Designing a minibinder against a bacterial transcriptional regulator

The target is a transcriptional regulator from the Terrabacteria group, possibly just one domain of it.

Target sequence: MVSSVAKLTIEIPDELVGRLEPLQSRLPELLWRLLDNDPKQTTEQSKVNIGTVEIPEVYLEVLDFLIKRPTPEEIVGFKVSPHTQMRLQTLLEKNRSGSLTQIEIAELDVYEQLEHLMILLKARAREK

The site is mostly helical. Target residues Y111 to E127 offer hydrophobic side chains (M118, I119, L120, A123) among charged ones (E115, K122, R126, E127). A second stretch, V76 to R96, includes a short loop at F78 to V80.

The starting binder has 77 residues: MSRLERKLRRKARKIYRFLRKNGISEEIAEFYAKLHYEYMKPKVEEAEKNGEEDIPFLVGLFGSEEEAIEEVEKAKQ

The predicted pose of the binder on its target:
């Protein structure tokens, strides 16, 4: 276990001091994230692959469907792909065994939120 | 009444209330609450036999309305 700490002193506007105080303990992490996203420095900072945000496929499927401006009949008939259904089954199996990561827990929340959206959308389409 | 069955009934009531609070008529809100309950009931029973604590309750995402109705009718055979 090796810890190396450097001291960097910079001048900032006074109005930013108040905004930075609650973030002070997180500044190293935030700086790492900024450096990883800088196109000019991509060659050396991209070694961390853990915790890469993965957009749930079900979220993209619903967005792609809605962008096409579906008719009420198409809304009532909407069904996620078999691949997305299999992903949900995998997440539920991992939930039962207690092996979900925090990202996967958030993914399950997206499934439930989108289900509520789709139930309401189908119900409104049926009333037309 | 089993634990999953109670959860299923609670989910059906939550669907009804959710739809009603969002301006859906009683008839349509009751239709979807009942459809969800009947669609999921055999899946809940299978999950209980297998010792599962949870199952997906995602009717709107996983099946079209017509497919859900057909599956409910098939389960009544």
């Amino acid at each position: 276990m090796v810890s190396s700490v450097a001291k960097l002193t910079i001048e900032i506007p006074d109005e930013l001091v108040g905004r930075l105080e609650p973030l002070q303990s997180r500044l190293p992490e935030l700086l790492w994230r900024l450096l990883d996203n800088d196109p000019k420095q991509t060659t050396e900072q991209s070694k961390v692959n853990i915790g890469t945000v993965e957009i749930p496929e079900v979220y993209l499927e619903v967005l792609d469907f809605l962008i096409k401006r579906p008719t009420p009949e198409e809304i009532v008939g909407f069904k996620v792909s078999p691949h997305t259904q299999m992903r949900l089954q995998t997440l539920l199996e991992k939930n039962r065994s207690g092996s979900l990561t925090q990202i996967e827990i958030a993914e399950l929340d997206v499934y439930e939120q989108l289900e509520h959206l789709m139930i309401l959308l189908k119900a409104r389409a049926r009333e037309k | 009444m089993s634990r999953l069955e109670r959860k299923l009934r609670r989910k059906a009531r939550k669907i009804y209330r959710f739809l009603r609070k969002n301006g859906i008529s009683e008839e349509i809100a009751e239709f979807y609450a009942k459809l969800h309950y009947e669609y999921m009931k055999p899946k809940v029973e299978e999950a209980e036999k297998n010792g599962e604590e949870d199952i997906p309750f995602l009717v709107g995402l996983f099946g079209s309305e017509e497919e859900a109705i057909e599956e409910v009718e098939k389960a009544k055979q």

Its first two helices meet the target around I119 and A123, a long loop passes target E115, and its third helix reaches target V76. All structures here are computed rather than measured, as is every gain, loss or tie in binding. Each trial mutates the working design, meaning the best design so far.

1. Problem: Up, down or flat: binding after F31W? Solution: Predicted flat, so F31 stays. In helix 2, binder F31 only grazes target R126. The larger tryptophan rests against that arginine, but the added contact brings no clear benefit.

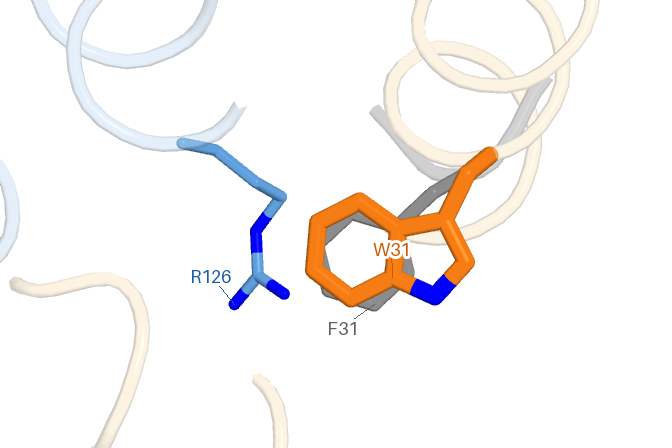
F31W beside target R126, with the old side chain in gray, the new one in orange and target residues in blue. Dashes in these pictures mark polar contacts in a single prediction; the text counts only contacts that most of the models share.

2. Problem: Before L61A goes on an order sheet, does it hurt binding? Solution: No, it is computed to be essentially neutral, and L61 stays. This loop leucine touches target V80, L114, E115 and M118, and its backbone hydrogen-bonds to V80 and E115. Alanine keeps only glancing contacts. New interactions elsewhere, including a salt bridge from binder K11 to target E115, may compensate.

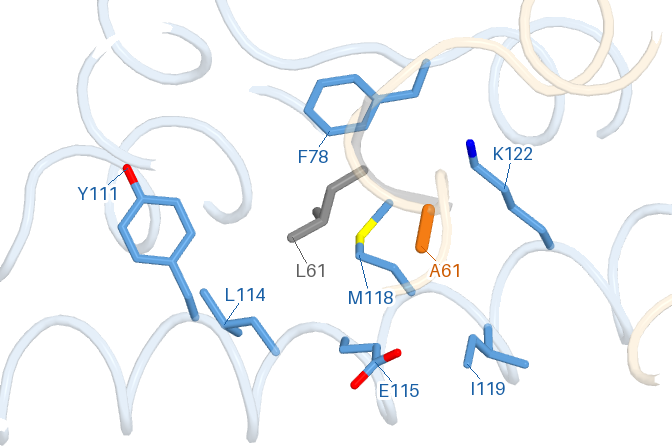
L61A with target L114, E115, M118, I119 and K122.

3. Problem: Could E65D cost the binder some grip? Solution: No, the predicted grip tightens, and E65D enters the working design. In helix 3, both residues contact target V76, share a backbone hydrogen bond with it and form a salt bridge with target R126. Aspartate adds a bridge to target K122, and binder Y32 gains a hydrogen bond to R126. The shorter side chain probably places its charge where both basic residues can reach it.

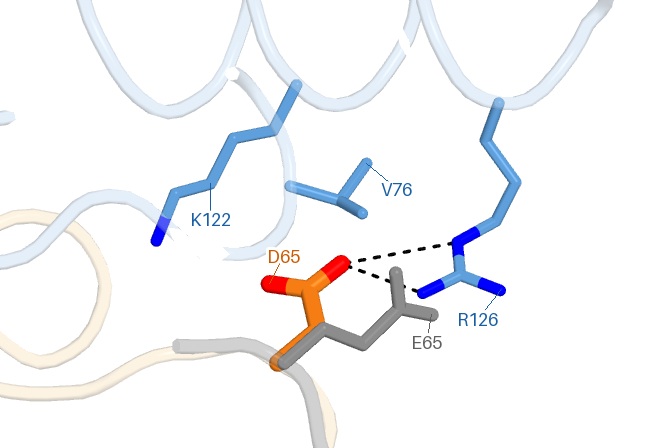
E65D with target V76, K122 and R126.

4. Problem: Would you expect I28N to help the binder engage the target? Solution: No, modelled engagement seems unaffected, and I28 stays. This helix 2 isoleucine lies against target A123, R126 and E127. Asparagine exchanges that packing for a hydrogen bond to E127, apparently an even trade.

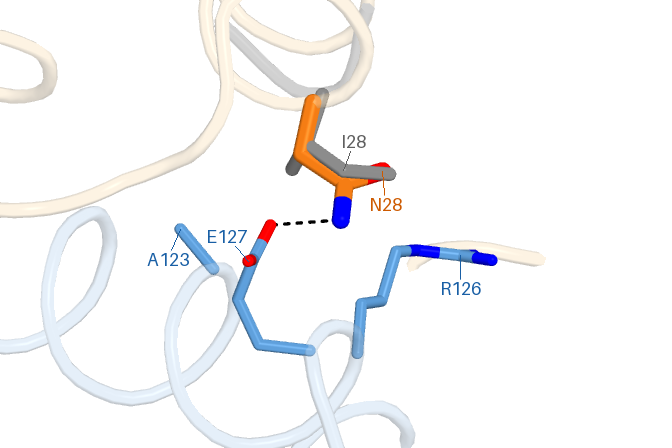
I28N with target A123, R126 and E127.

5. Problem: How would you describe the impact of N22Q on binding? Solution: Most likely negligible, by prediction, so N22 stays. At this helix 1 position both amides touch target L120, and the extra methylene finds no new partner.

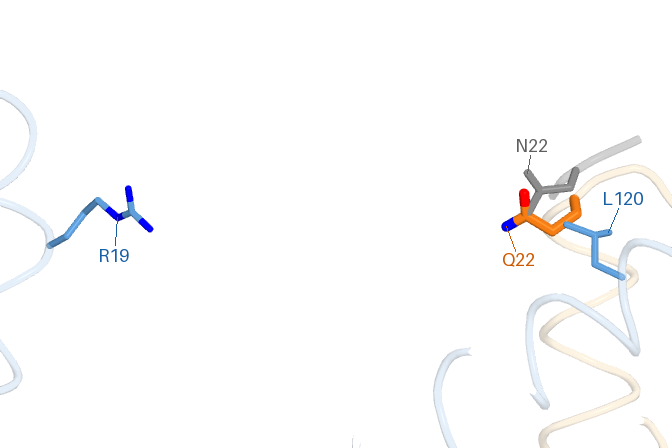
N22Q with target R19 and L120.

6. Problem: Does binding go up, go down or stay flat after G60D? Solution: It is predicted to stay flat, and the mutation is dropped. The backbone of this loop glycine hydrogen-bonds to target E115 and K122. Aspartate makes no lasting contact, and binder L61 loses its backbone bond to target V80. A new salt bridge from binder K11 to E115 may offset these losses.

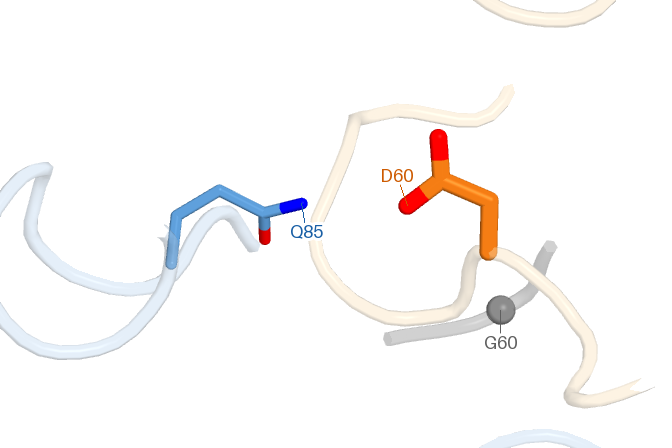
G60D near target Q85, with the old binder superimposed on the new pose.

7. Problem: Does G60A hurt binding to the target? Solution: No, it is predicted to help, and it joins the working design. Alanine keeps both backbone hydrogen bonds to target E115 and K122 while adding contact with target M118 and I119. Although binder L61 stops packing against E115, the methyl group seems to cover hydrophobic surface without disturbing the loop's bonds.

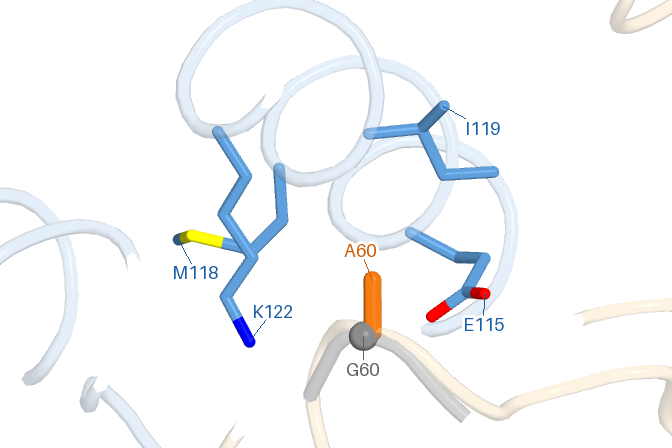
G60A with target E115, M118, I119 and K122.

8. Problem: Could F62I loosen the binder's grip? Solution: No, the computed grip tightens, and F62I is carried forward. The loop phenylalanine lies against target V80, Q85, L88 and Y111, whereas isoleucine makes just a backbone hydrogen bond to Q85. Binder H36 and P56 gain contacts with target E115 and E112 respectively, while binder N22 leaves target L120. Removing the ring may let the binder settle better, though the local contacts alone do not explain the gain.

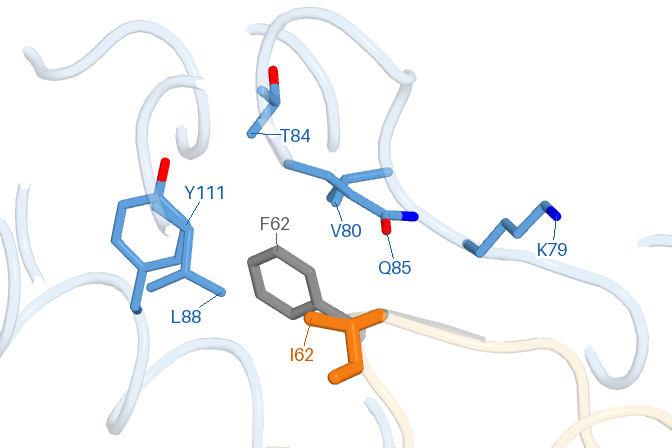
F62I with target V80, Q85, L88 and Y111.

9. Problem: Should G63I help the binder engage the target? Solution: No, predicted engagement is about the same, and G63 stays. Either loop residue hydrogen-bonds to target K122 through its backbone, and the added side chain gains no packing of its own.

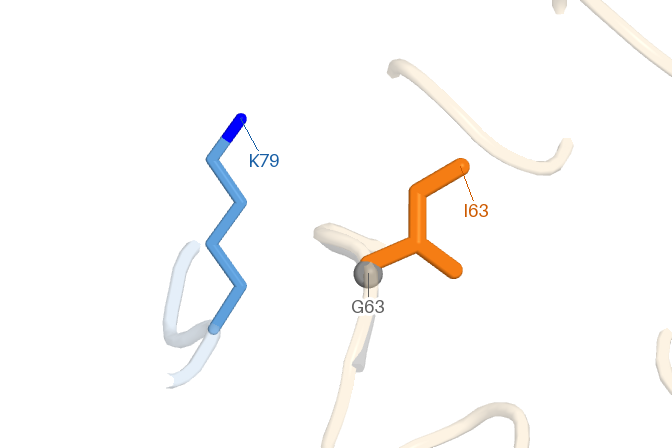
G63I near target K79.

10. Problem: What impact does K43F have on binding? Solution: Most likely negative, as computed, so K43 stays. Neither residue at this helix 2 position holds a contact with the target. Elsewhere, binder E52 and D54 lose target R96 and N95, but the cause of the decline is unclear.

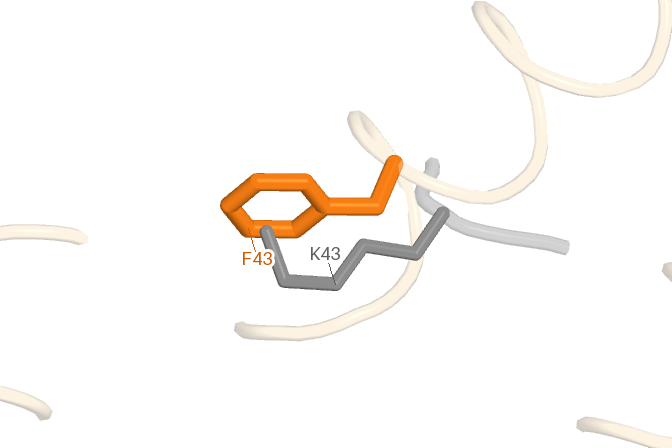
K43F, with no target residue near enough to draw.

11. Problem: Up, down or flat: binding after F31Y? Solution: Predicted down, so F31 stays. Phenylalanine by now rests against target R126, and tyrosine adds a hydrogen bond to it. However, binder D65 loses its packing with R126, and binder H36 with target E115. Since tryptophan is tolerated in the earlier design, the hydroxyl is a likelier cause than bulk, perhaps by repositioning the arginine.

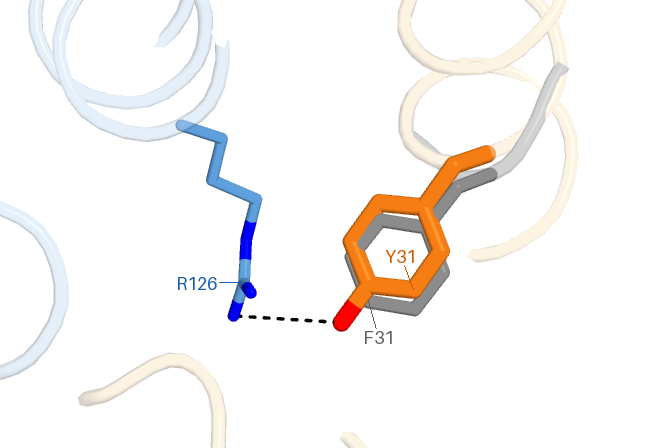
F31Y with target R126.

12. Problem: Before F18L is ordered, does it hurt binding? Solution: No, it is modelled as essentially neutral, and F18 stays. The helix 1 ring touches target H116 and L120, and leucine holds on to neither. Those contacts may be dispensable, or a new hydrogen bond from binder K11 to H116 may replace them.

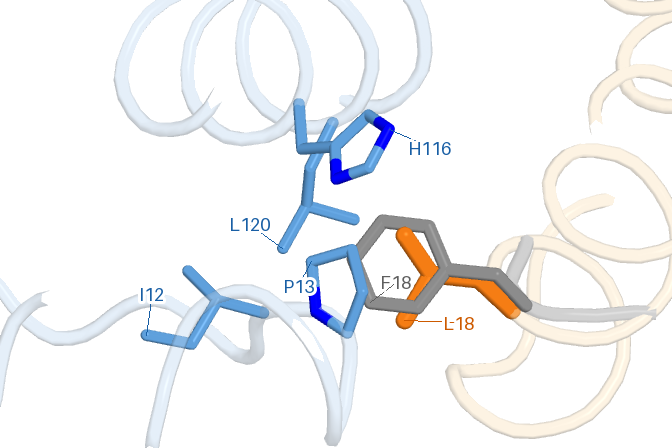
F18L with target I12, P13, H116 and L120.

13. Problem: Could I62T cost the binder some of its hold? Solution: No, the predicted hold is much as before, and I62 stays. Threonine preserves the backbone hydrogen bond to target Q85. Both residues are beta-branched, which suggests that compact shape matters more here than hydrophobicity.

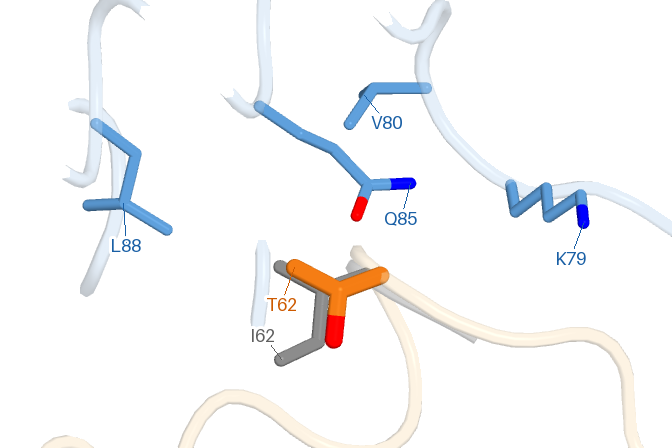
I62T with target K79, V80, Q85 and L88.

14. Problem: Would you expect I62E to help engagement? Solution: No, it is predicted to hinder it, and I62 stays. Glutamate loses the backbone bond to target Q85 and only brushes target K79, Q85 and L88. A long, charged side chain may suit this partly hydrophobic spot less well than isoleucine or threonine.

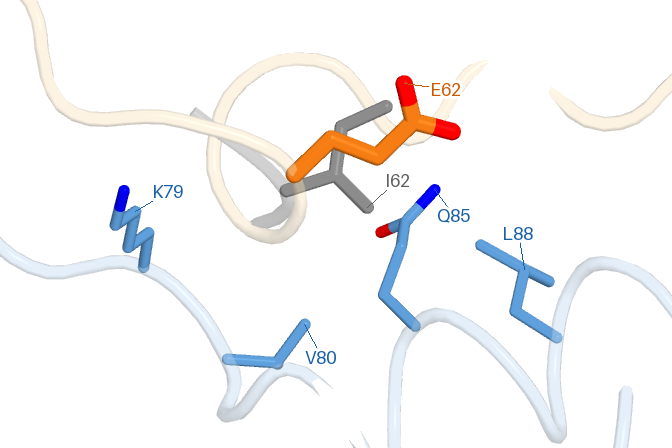
I62E with target K79, V80, Q85 and L88.

15. Problem: How would you describe the impact of A60P? Solution: Strongly negative in the prediction, so A60 stays. Proline touches target E115 and I119 and keeps the backbone bond to target K122, but loses the bond to E115 and the contact with target M118. Proline has no amide hydrogen to donate. Because G60D loses that bond too without a clear penalty, the ring's restriction of the loop probably contributes.

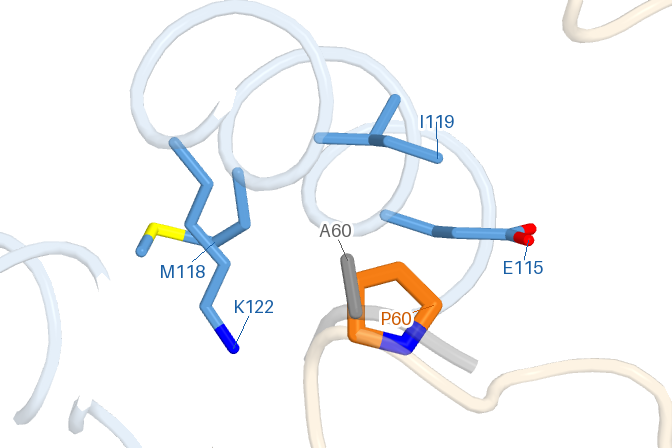
A60P with target E115, M118, I119 and K122.

16. Problem: Is binding up, down or flat after D65A? Solution: Computed to be far down, so D65 stays. Alanine gives up the salt bridges to target K122 and R126 and the backbone bond to target V76, and merely skims V76 and K122. Together with E65D, this points to a well-placed carboxylate as an anchor for helix 3.

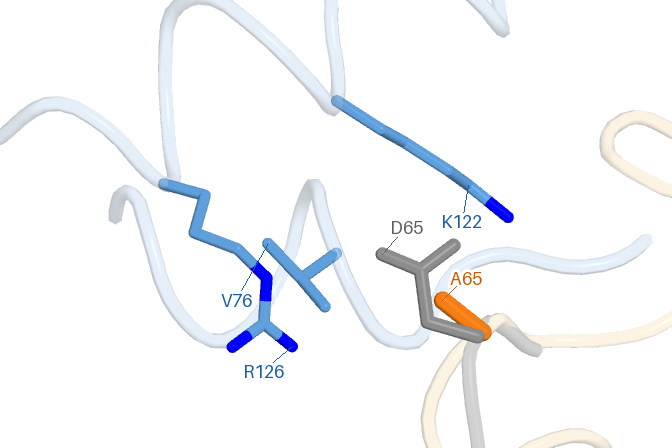
D65A with target V76, K122 and R126.

17. Problem: Could I28V weaken the binder's grip? Solution: No, the modelled grip is about the same, and I28 stays. Valine is one carbon smaller but still reaches target A123, R126 and E127. As with asparagine, the position appears tolerant.

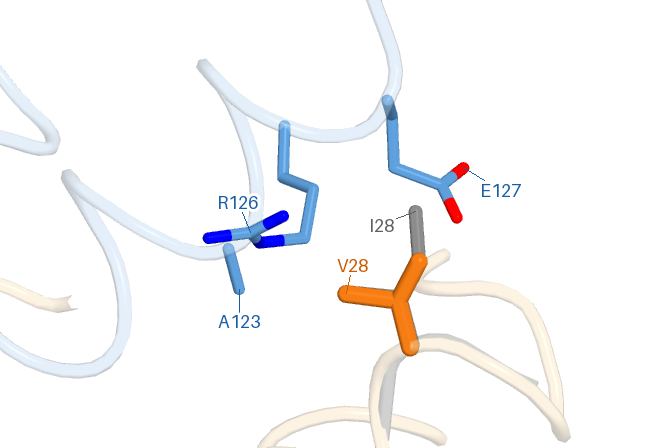
I28V with target A123, R126 and E127.

The best design overall carries E65D, G60A and F62I. It is predicted to bind far better than the start, and its interface is modelled with confidence.

Final sequence: MSRLERKLRRKARKIYRFLRKNGISEEIAEFYAKLHYEYMKPKVEEAEKNGEEDIPFLVALIGSDEEAIEEVEKAKQ

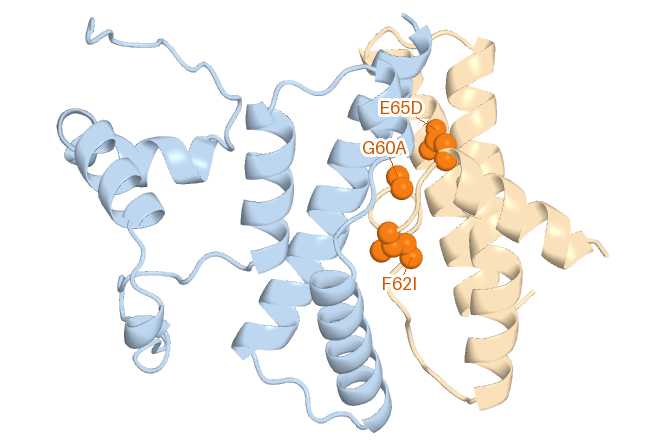
The final complex, with the target in pale blue, the binder in pale orange and the side chains changed from the start as orange spheres.

What does this target want from a binder? The predictions favor a short acidic side chain at binder position 65, pairing with target K122 and R126. They favor a loop that offers backbone hydrogen bonds to target E115, K122, V80 and Q85, with alanine at binder position 60 against target M118 and I119, and a compact, branched residue such as isoleucine or threonine at 62. Binder I15 and L19 supply hydrophobic contact around target I119, though neither is tested, while binder positions 18, 22, 28, 61 and 63 tolerate the substitutions tried.

The predictions argue against removing the binder's carboxylate at 65 or placing proline at 60 and, less strongly, against glutamate at 62, tyrosine at 31 and phenylalanine at 43.